Eighteen Changes of Side Chain? Reading a Binder Interface One Residue at a TimePlease discard the line above: as a title it gives away the number of designs. The document starts below.

Reading a Binder Interface One Residue at a Time

The target is a phage tail assembly protein from Bacillaceae.

Target sequence: MIEVKLTKPIEIDGKKIEVIKLDLEGLTGADILEVERELRANRTQFNILSQETQLAIAARASGIIADELQKLHWSDFLDVTAQVQLFLLGMESEEQETSEKQQ
Starting design, a minibinder: EEEEEEEEAIEKIIKYLNLLQKLLNKLQSAMSDPDADIELLQMFLASIIRVEMQIIYKFERLPPGESEEPAAKFFRLQDEYPEIEERVAEKESQ

Predicted starting complex, target first:
């Protein structure tokens, strides 16, 4: 579970949200196929570099619909999409490897 | 307590610097392919810009002098960006 602490909390359905919880490890192939279907419906293509793809994945991983996620402060929004991008590129632990080469 | 918050912020900056480096490396590889799709190159650039915006934003919120090595790495990566952007623009006009 990846957690993104918001610098500017938002309100969804009368509830204050201060942290976005992304269960990226829990996503299934069905989730990915649904993301691809949603992107095609919006006339875009699945692409791990695109924010639209990253947002759609974040929505499924958080249970928060994409329209509500778009209400985030720009820096919080980009933290969310960056965490998805890091996960898709397999980089969640790579920073440790680059620092430990010399010991 | 503040020391722990600074360490978490620096750790996130390092993670984003590694992402930036990987995106730059992938863009360089893509530009070496004569058949590379220009839209793909433009998407790499857009992703790089977004990551740079995050790194700058987070650096501005740290105390001065607390992140000398990450700052040096960021500065080196920024020097690569104008040349890469120019090369993408050249491919767009072909």
């Amino acid at each position: 579970m990846i957690e993104v602490k918001l610098t500017k909390p938002i309100e969804i359905d009368g509830k204050k949200i201060e942290v976005i919880k992304l269960d990226l490890e829990g996503l299934t192939g069905a989730d990915i196929l649904e993301v691809e279907r949603e992107l095609r419906a919006n006339r875009t293509q699945f692409n791990i570099l695109s924010q639209e793809t990253q947002l759609a994945i974040a929505a499924r991983a958080s249970g928060i619909i994409a329209d509500e996620l778009q209400k985030l402060h720009w820096s919080d929004f980009l933290d969310v999409t960056a965490q998805v991008q890091l996960f898709l590129l397999g980089m969640e632990s790579e920073e440790q490897e680059t620092s430990e080469k010399q010991q | 307590e503040e020391e722990e918050e600074e360490e978490e912020a620096i750790e996130k900056i390092i993670k984003y610097l590694n992402l930036l480096q990987k995106l730059l490396n992938k863009l360089q590889s893509a530009m070496s392919d004569p058949d590379a799709d220009i839209e793909l190159l433009q998407m790499f650039l857009a992703s790089i810009i977004r990551v740079e915006m995050q790194i700058i934003y987070k650096f501005e919120r740290l105390p001065p002098g607390e992140s000398e090595e990450p700052a040096a790495k960021f500065f080196r990566l920024q020097d690569e960006y104008p040349e890469i952007e120019e090369r993408v623009a050249e491919k767009e006009s072909q």

Structures and changes in binding alike are computed predictions here, not measurements.

1. The first design replaces a methionine in the binder's helix 2 with aspartate, M43D. The modelled interface improves, and the change is carried forward. In the starting design, M43 rests against the target's N47, L49 and S50. D43 keeps its contact with L49, gives up the one with S50, and forms a hydrogen bond to N47. A likely reason is polarity: aspartate can hydrogen-bond with the amide side chain of asparagine, which methionine cannot do.

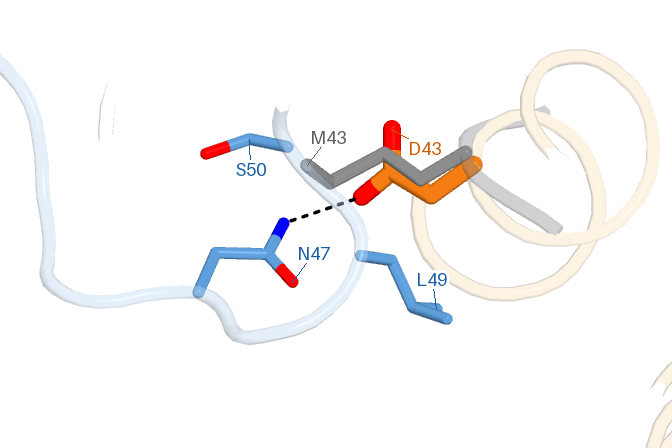
Close-up of M43D, with the old side chain in gray, the new one in orange and the target's N47, L49 and S50 in blue. Dashes in these pictures mark polar contacts in a single prediction; the discussion ignores those that don't recur across predictions.

2. The next design shortens a neighbouring side chain in helix 2, F44L. The modelled interface holds level, so the incumbent, with M43D alone, stays. Both F44 and L44 lie against the target's L49, and this shared greasy contact may be why little changes. Elsewhere the binder's K12 and Y16 pick up hydrogen bonds to the target's backbone, at K5 and L78, while R50 loses its own to the backbone of L49 and K22 leaves M91.

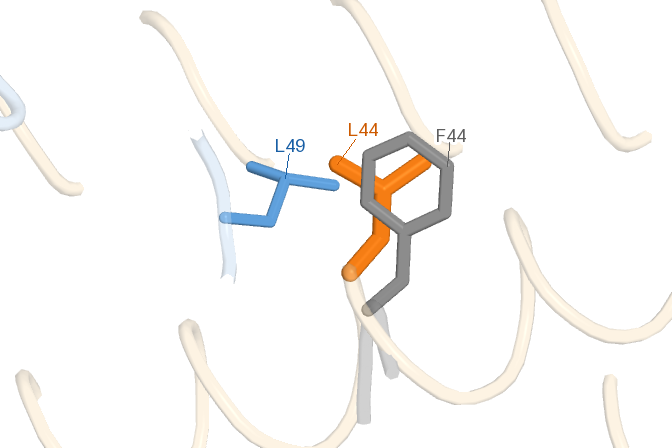
Close-up of F44L, showing the target's L49.

3. This design turns to the middle of helix 2 and exchanges a polar side chain for a greasy one, Q54L. The modelled interface improves, and Q54L joins M43D in the incumbent. Q54 hydrogen-bonds to the target's S75 and D79 and also touches L78. L54 makes none of those hydrogen bonds, but lies against L78 and D79. The gain probably reflects a leucine meeting a leucine, a better match than glutamine offers. Around it, the binder's Y16 gains a hydrogen bond to the backbone of D79, and R50 now reaches L78.

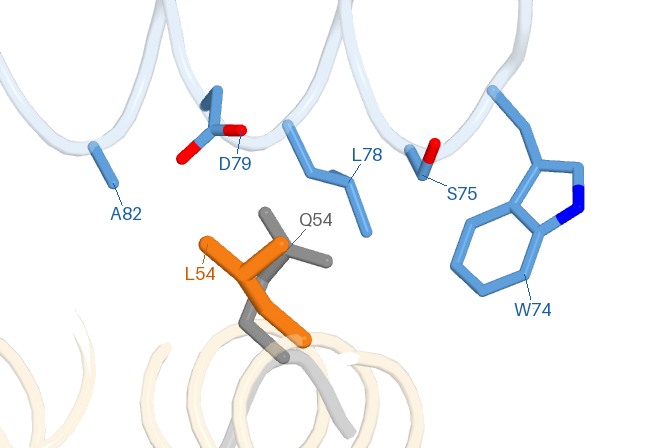
Close-up of Q54L, showing the target's W74, S75, L78, D79 and A82.

4. Here a negative charge is removed from helix 1 of the binder, E8Q. The modelled interface is essentially unchanged, and the incumbent stays as it is. Neither E8 nor Q8 keeps a lasting contact with the target. With no partner to lose or win, a neutral result is what one would expect from replacing a charged side chain with an uncharged one of similar size.

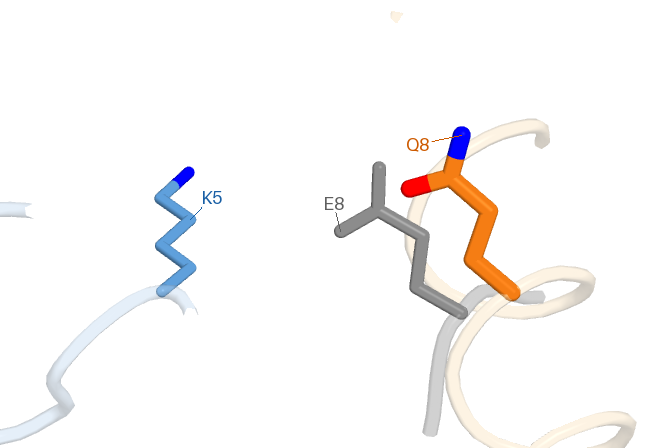
Close-up of E8Q, showing the target's K5.

5. Two changes come together in this design: K26R in helix 1 and K58N in helix 2. The modelled interface deteriorates, and neither change is kept. R26 stays against the target's L89 and adds a hydrogen bond to its backbone, along with a salt bridge to E92. K58, by contrast, has a salt bridge with D79 that N58 does not replace, and the binder's Y16 loses its contact with L86. The missing charge pair at D79 is a plausible cause, since asparagine carries no charge, but the two changes are not tested apart.

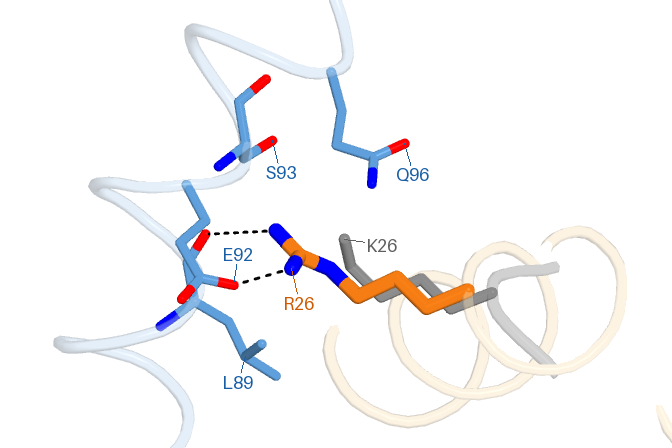
Close-up of K26R, showing the target's L89, E92, S93 and Q96.

6. Again there are two changes: I56S in helix 2 and P82A in helix 3. The modelled interface improves by a large margin, and both enter the incumbent, which now carries M43D, Q54L, I56S and P82A. Neither position has a lasting contact with the target, before or after. The contacts therefore do not explain the gain, and because the changes arrive as a pair, it cannot be assigned to either one.

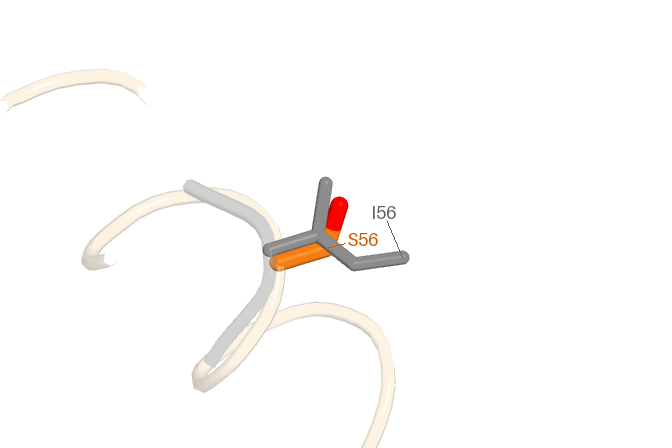
Close-up of I56S, where no target residue is close enough to be drawn.

7. F44L returns, this time on the updated incumbent. The modelled interface deteriorates, and F44 is retained. L44 still sits against the target's L49, and there are even new contacts nearby: the binder's K15 with L86, Y16 with D79, and K26 in a salt bridge with E92. These do not make up for the change. One reading is that leucine, smaller and without a ring, covers L49 less well, though the same change was neutral on the earlier incumbent.

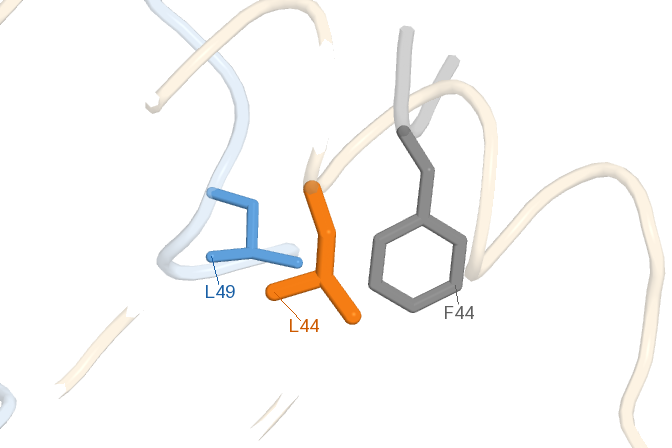
Close-up of F44L on the updated incumbent, showing the target's L49.

8. This design cuts a large side chain in helix 1 down to a methyl group, Y16A. The modelled interface deteriorates, and the incumbent stands. Y16 hydrogen-bonds to the target's D79 and Q83 and lies against A82 and L86; A16 has no lasting contact at all. The binder's L19, K22 and L23 move into contact with A82, L86 and L89 respectively, while K12 loses its salt bridge with D79. The simplest inference is that alanine is too small to fill the space the tyrosine occupied.

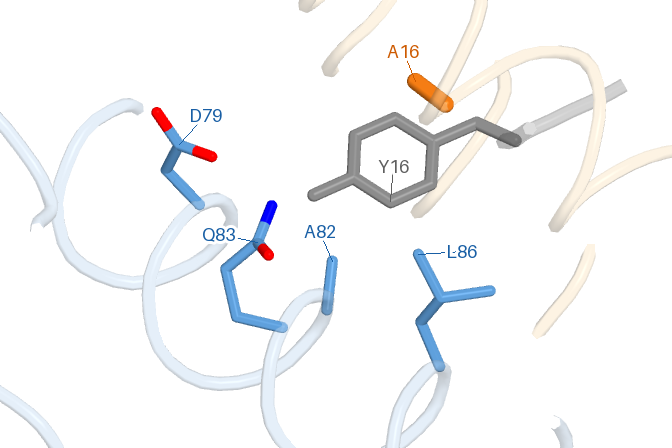
Close-up of Y16A, showing the target's D79, A82, Q83 and L86.

9. At the same position, tyrosine now gives up only its hydroxyl group, Y16F. The modelled interface stays about where it was, so the incumbent is not replaced. The hydrogen bonds to the target's D79 and Q83 go, yet F16 remains in contact with both residues, as well as with A82 and L86. The binder's M53 also gains a contact with L78. This suggests that the bulk of the aromatic ring matters more here than the hydroxyl.

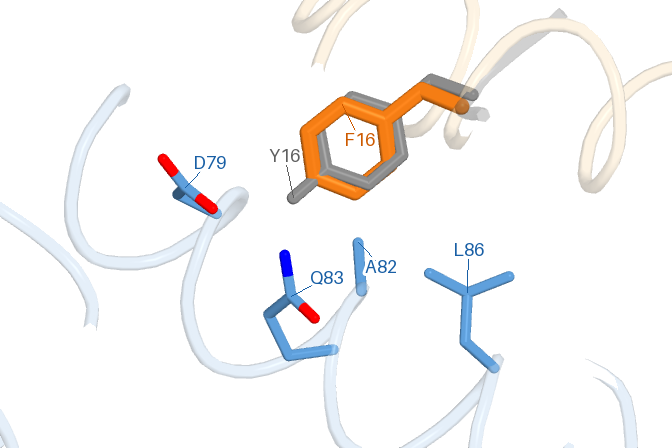
Close-up of Y16F, showing the target's D79, A82, Q83 and L86.

10. Next to that tyrosine in helix 1, a long charged side chain becomes a short polar one, K15S. The modelled interface shows no real change, and K15 stays in the incumbent. K15 only grazes the target's L86, and S15 does the same. The lysine seems to contribute little that a small side chain cannot, which would fit so slight a contact.

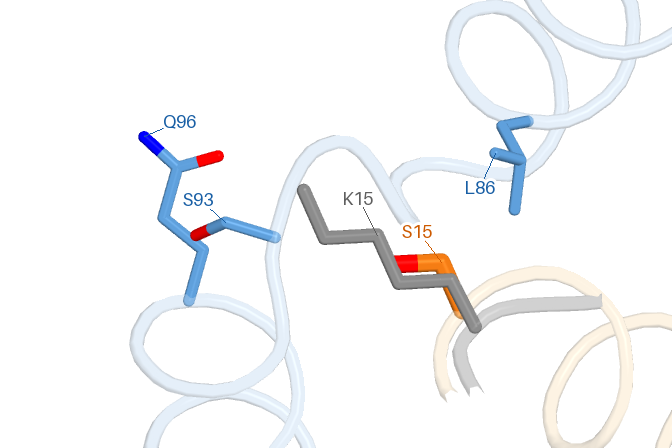
Close-up of K15S, showing the target's L86, S93 and Q96.

11. This design combines F44L in helix 2 with K91V in helix 3. The modelled interface deteriorates, and both changes are dropped. L44 keeps the contact with the target's L49 that F44 makes, while position 91 has no lasting contact with either side chain. The result resembles that of F44L alone on this incumbent, so the smaller, ringless side chain at 44 may account for it; K91V has not been tried by itself.

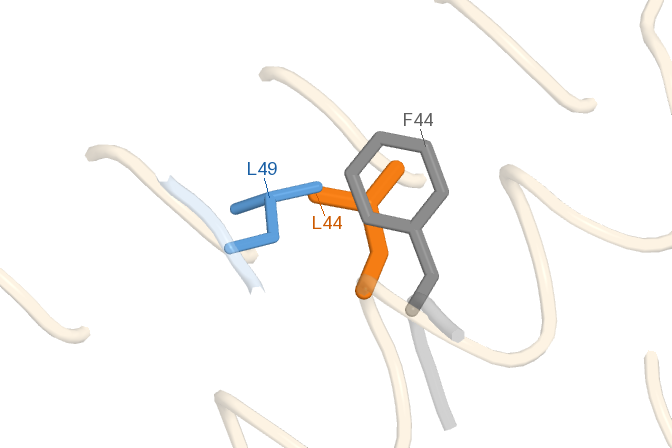
Close-up of F44L, made together with K91V, showing the target's L49.

12. A leucine in helix 3 becomes a much larger aromatic residue, L77Y. The modelled interface is neither better nor worse to any clear degree, and the incumbent remains. Neither L77 nor Y77 has a lasting contact with the target. The added ring and hydroxyl presumably have nothing on the target to act upon from this position.

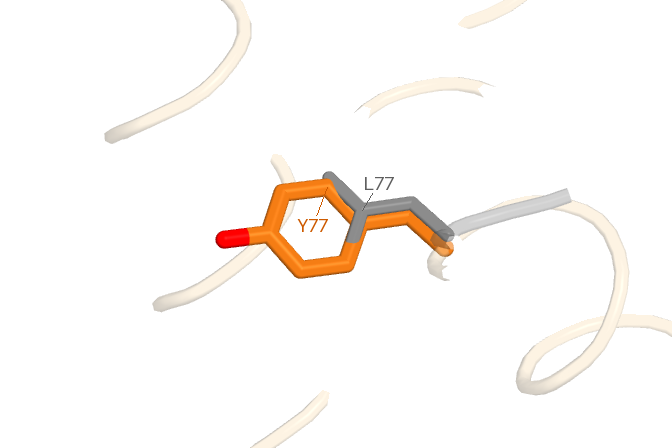
Close-up of L77Y, where no target residue is close enough to be drawn.

13. In helix 2, an aromatic side chain gives way to a long, positively charged one, Y57R. The modelled interface is much the same, and Y57 is kept. Y57 touches the target's H73, W74 and S75; R57 holds on to W74 alone. Arginine is long enough to lie against a tryptophan, and that may be sufficient to offset the two lost contacts.

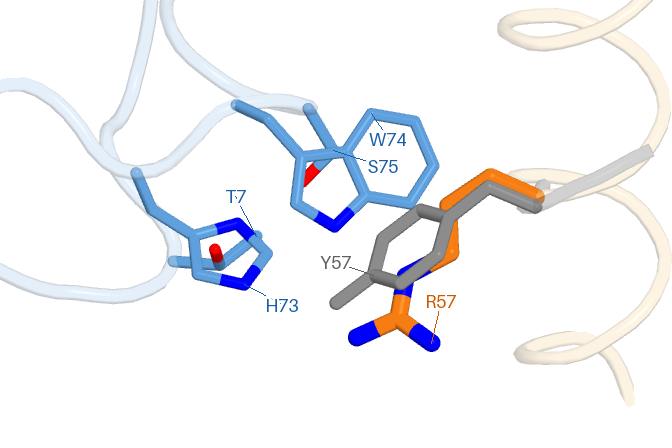
Close-up of Y57R, showing the target's T7, H73, W74 and S75.

14. Position 44 in helix 2 is changed once more, now to a branched side chain, F44I. The modelled interface deteriorates severely, and the incumbent keeps F44. I44 only grazes the target's L49, where F44 rests firmly. The binder's K15, L19 and L23 gain contacts with L86, A82 and L89, but Y16 loses its contact with L86. The weakened hold on L49 is the likeliest cause, since isoleucine has neither the size nor the ring of phenylalanine.

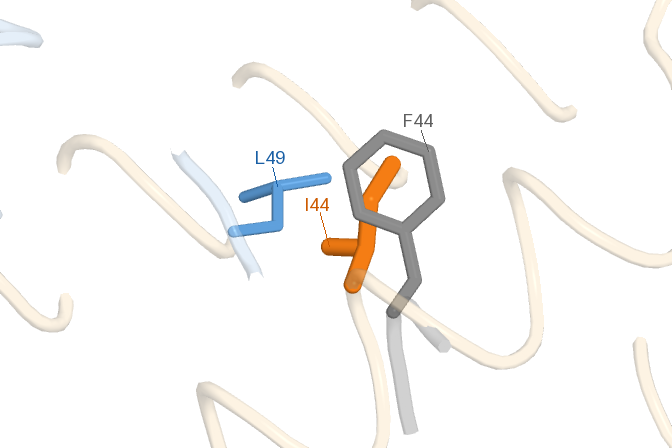
Close-up of F44I, showing the target's L49.

15. In helix 1, a positive charge is exchanged for a greasy side chain, K12I. The modelled interface is left about even, and K12 remains. K12 forms a salt bridge with the target's D79; I12 loses it and merely brushes Q83. Elsewhere, the binder's S47 comes into contact with L49. D79 still has a charged partner in the binder's K58, which may be why the loss of K12 is tolerated.

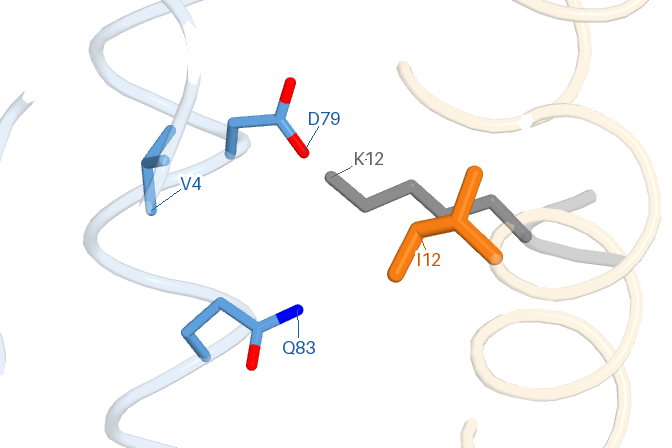
Close-up of K12I, showing the target's V4, D79 and Q83.

16. Two larger side chains are trimmed to alanine here, L23A in helix 1 and Y57A in helix 2. The modelled interface deteriorates severely, and neither change is adopted. L23 lightly touches the target's L49, Q85 and L89, and A23 touches nothing lastingly. Y57 covers H73, W74 and S75, of which A57 keeps only W74. The binder's M53 gains L78, while D43 loses L49. Lost bulk at the interface is a reasonable explanation, but how much each position contributes is unknown.

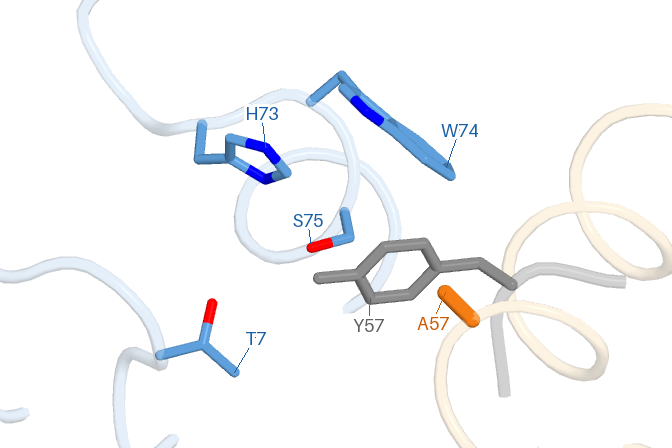
Close-up of Y57A, made together with L23A, showing the target's T7, H73, W74 and S75.

17. Two neighbours in helix 1 change together, K15S and Y16A. The modelled interface deteriorates, and the incumbent is unchanged. S15 makes only light contact with the target's L86 and Q83, and A16 loses every contact Y16 had with D79, A82, Q83 and L86. The binder's K12 exchanges its salt bridge with D79 for a hydrogen bond to the backbone of E3, while L19 and K22 reach A82 and L86. Since K15S alone is neutral and Y16A alone is harmful, the missing tyrosine bulk probably explains the decline.

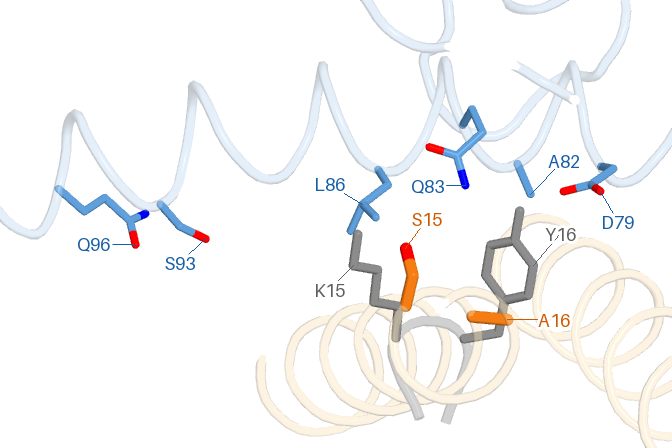
Close-up of Y16A and K15S, showing the target's D79, A82, Q83, L86, S93 and Q96.

18. Further along helix 1, a lysine is shortened to serine, K22S. The modelled interface comes out about equal, and K22 is kept. Both K22 and S22 lie against the target's M91. The long charged side chain appears to add little, as the small one preserves the same contact.

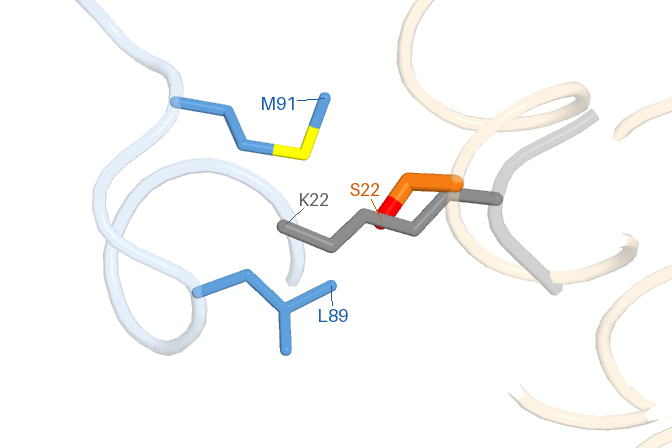
Close-up of K22S, showing the target's L89 and M91.

The best design overall is the incumbent that carries M43D, Q54L, I56S and P82A. Its modelled interface is far better than that of the starting design.

Final design: EEEEEEEEAIEKIIKYLNLLQKLLNKLQSAMSDPDADIELLQDFLASIIRVEMLISYKFERLPPGESEEPAAKFFRLQDEYAEIEERVAEKESQ

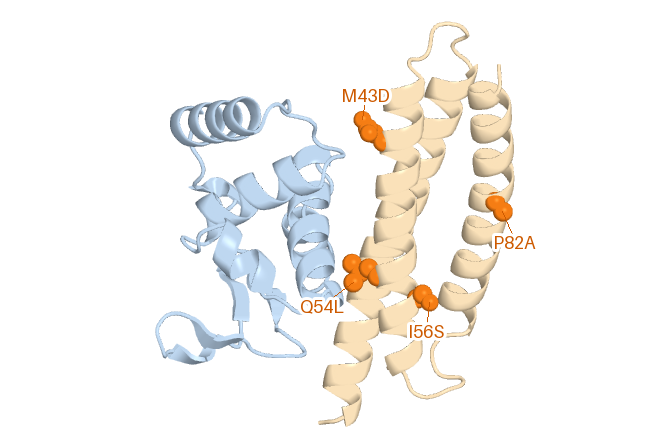
The whole final complex, with the target in pale blue, the binder in pale orange, and the side chains that differ from the starting design as orange spheres.

What this target wants from a binder

The predictions favor two binder helices lying across the target, with helix 2 meeting the stretch from N47 to Q51 and the patch from H73 to D79, and helix 1 meeting the residues from D79 to M91.

At position 44, they favor phenylalanine against the target's L49. Leucine is neutral on an early incumbent but worse on the later one, and isoleucine is far worse. Next to it, at position 43, aspartate is preferred to methionine, in keeping with a polar partner at N47. At position 54, leucine is preferred to glutamine, which suits the greasy surface of L78 even at the cost of hydrogen bonds.

At position 16, the predictions favor a large aromatic side chain. Tyrosine and phenylalanine do about equally well, while alanine is worse. Position 57 accepts tyrosine or arginine beside W74; alanine there goes with a severe decline, but only in company with L23A, so that warning is shared between the two positions.

The target's D79 is negatively charged, and a lysine at position 58 is a sensible partner for it. The evidence is incomplete, because K58N was tried only with K26R. The second lysine near D79, at position 12, appears dispensable while K58 is present. Positions 15 and 22 also tolerate a small polar side chain.

The binder's L19, S47, R50 and M53 make contacts in the final model too, but they were never changed, so their importance remains untested.

Away from the interface, E8Q and L77Y make little difference, yet I56S and P82A together coincide with a large predicted gain that the contacts do not explain. Residues that never touch the target can therefore still matter to the prediction. What the predictions advise against is shrinking the aromatic residue at 16, replacing F44 with a branched or smaller side chain, and assuming that more hydrogen bonds always mean a better interface.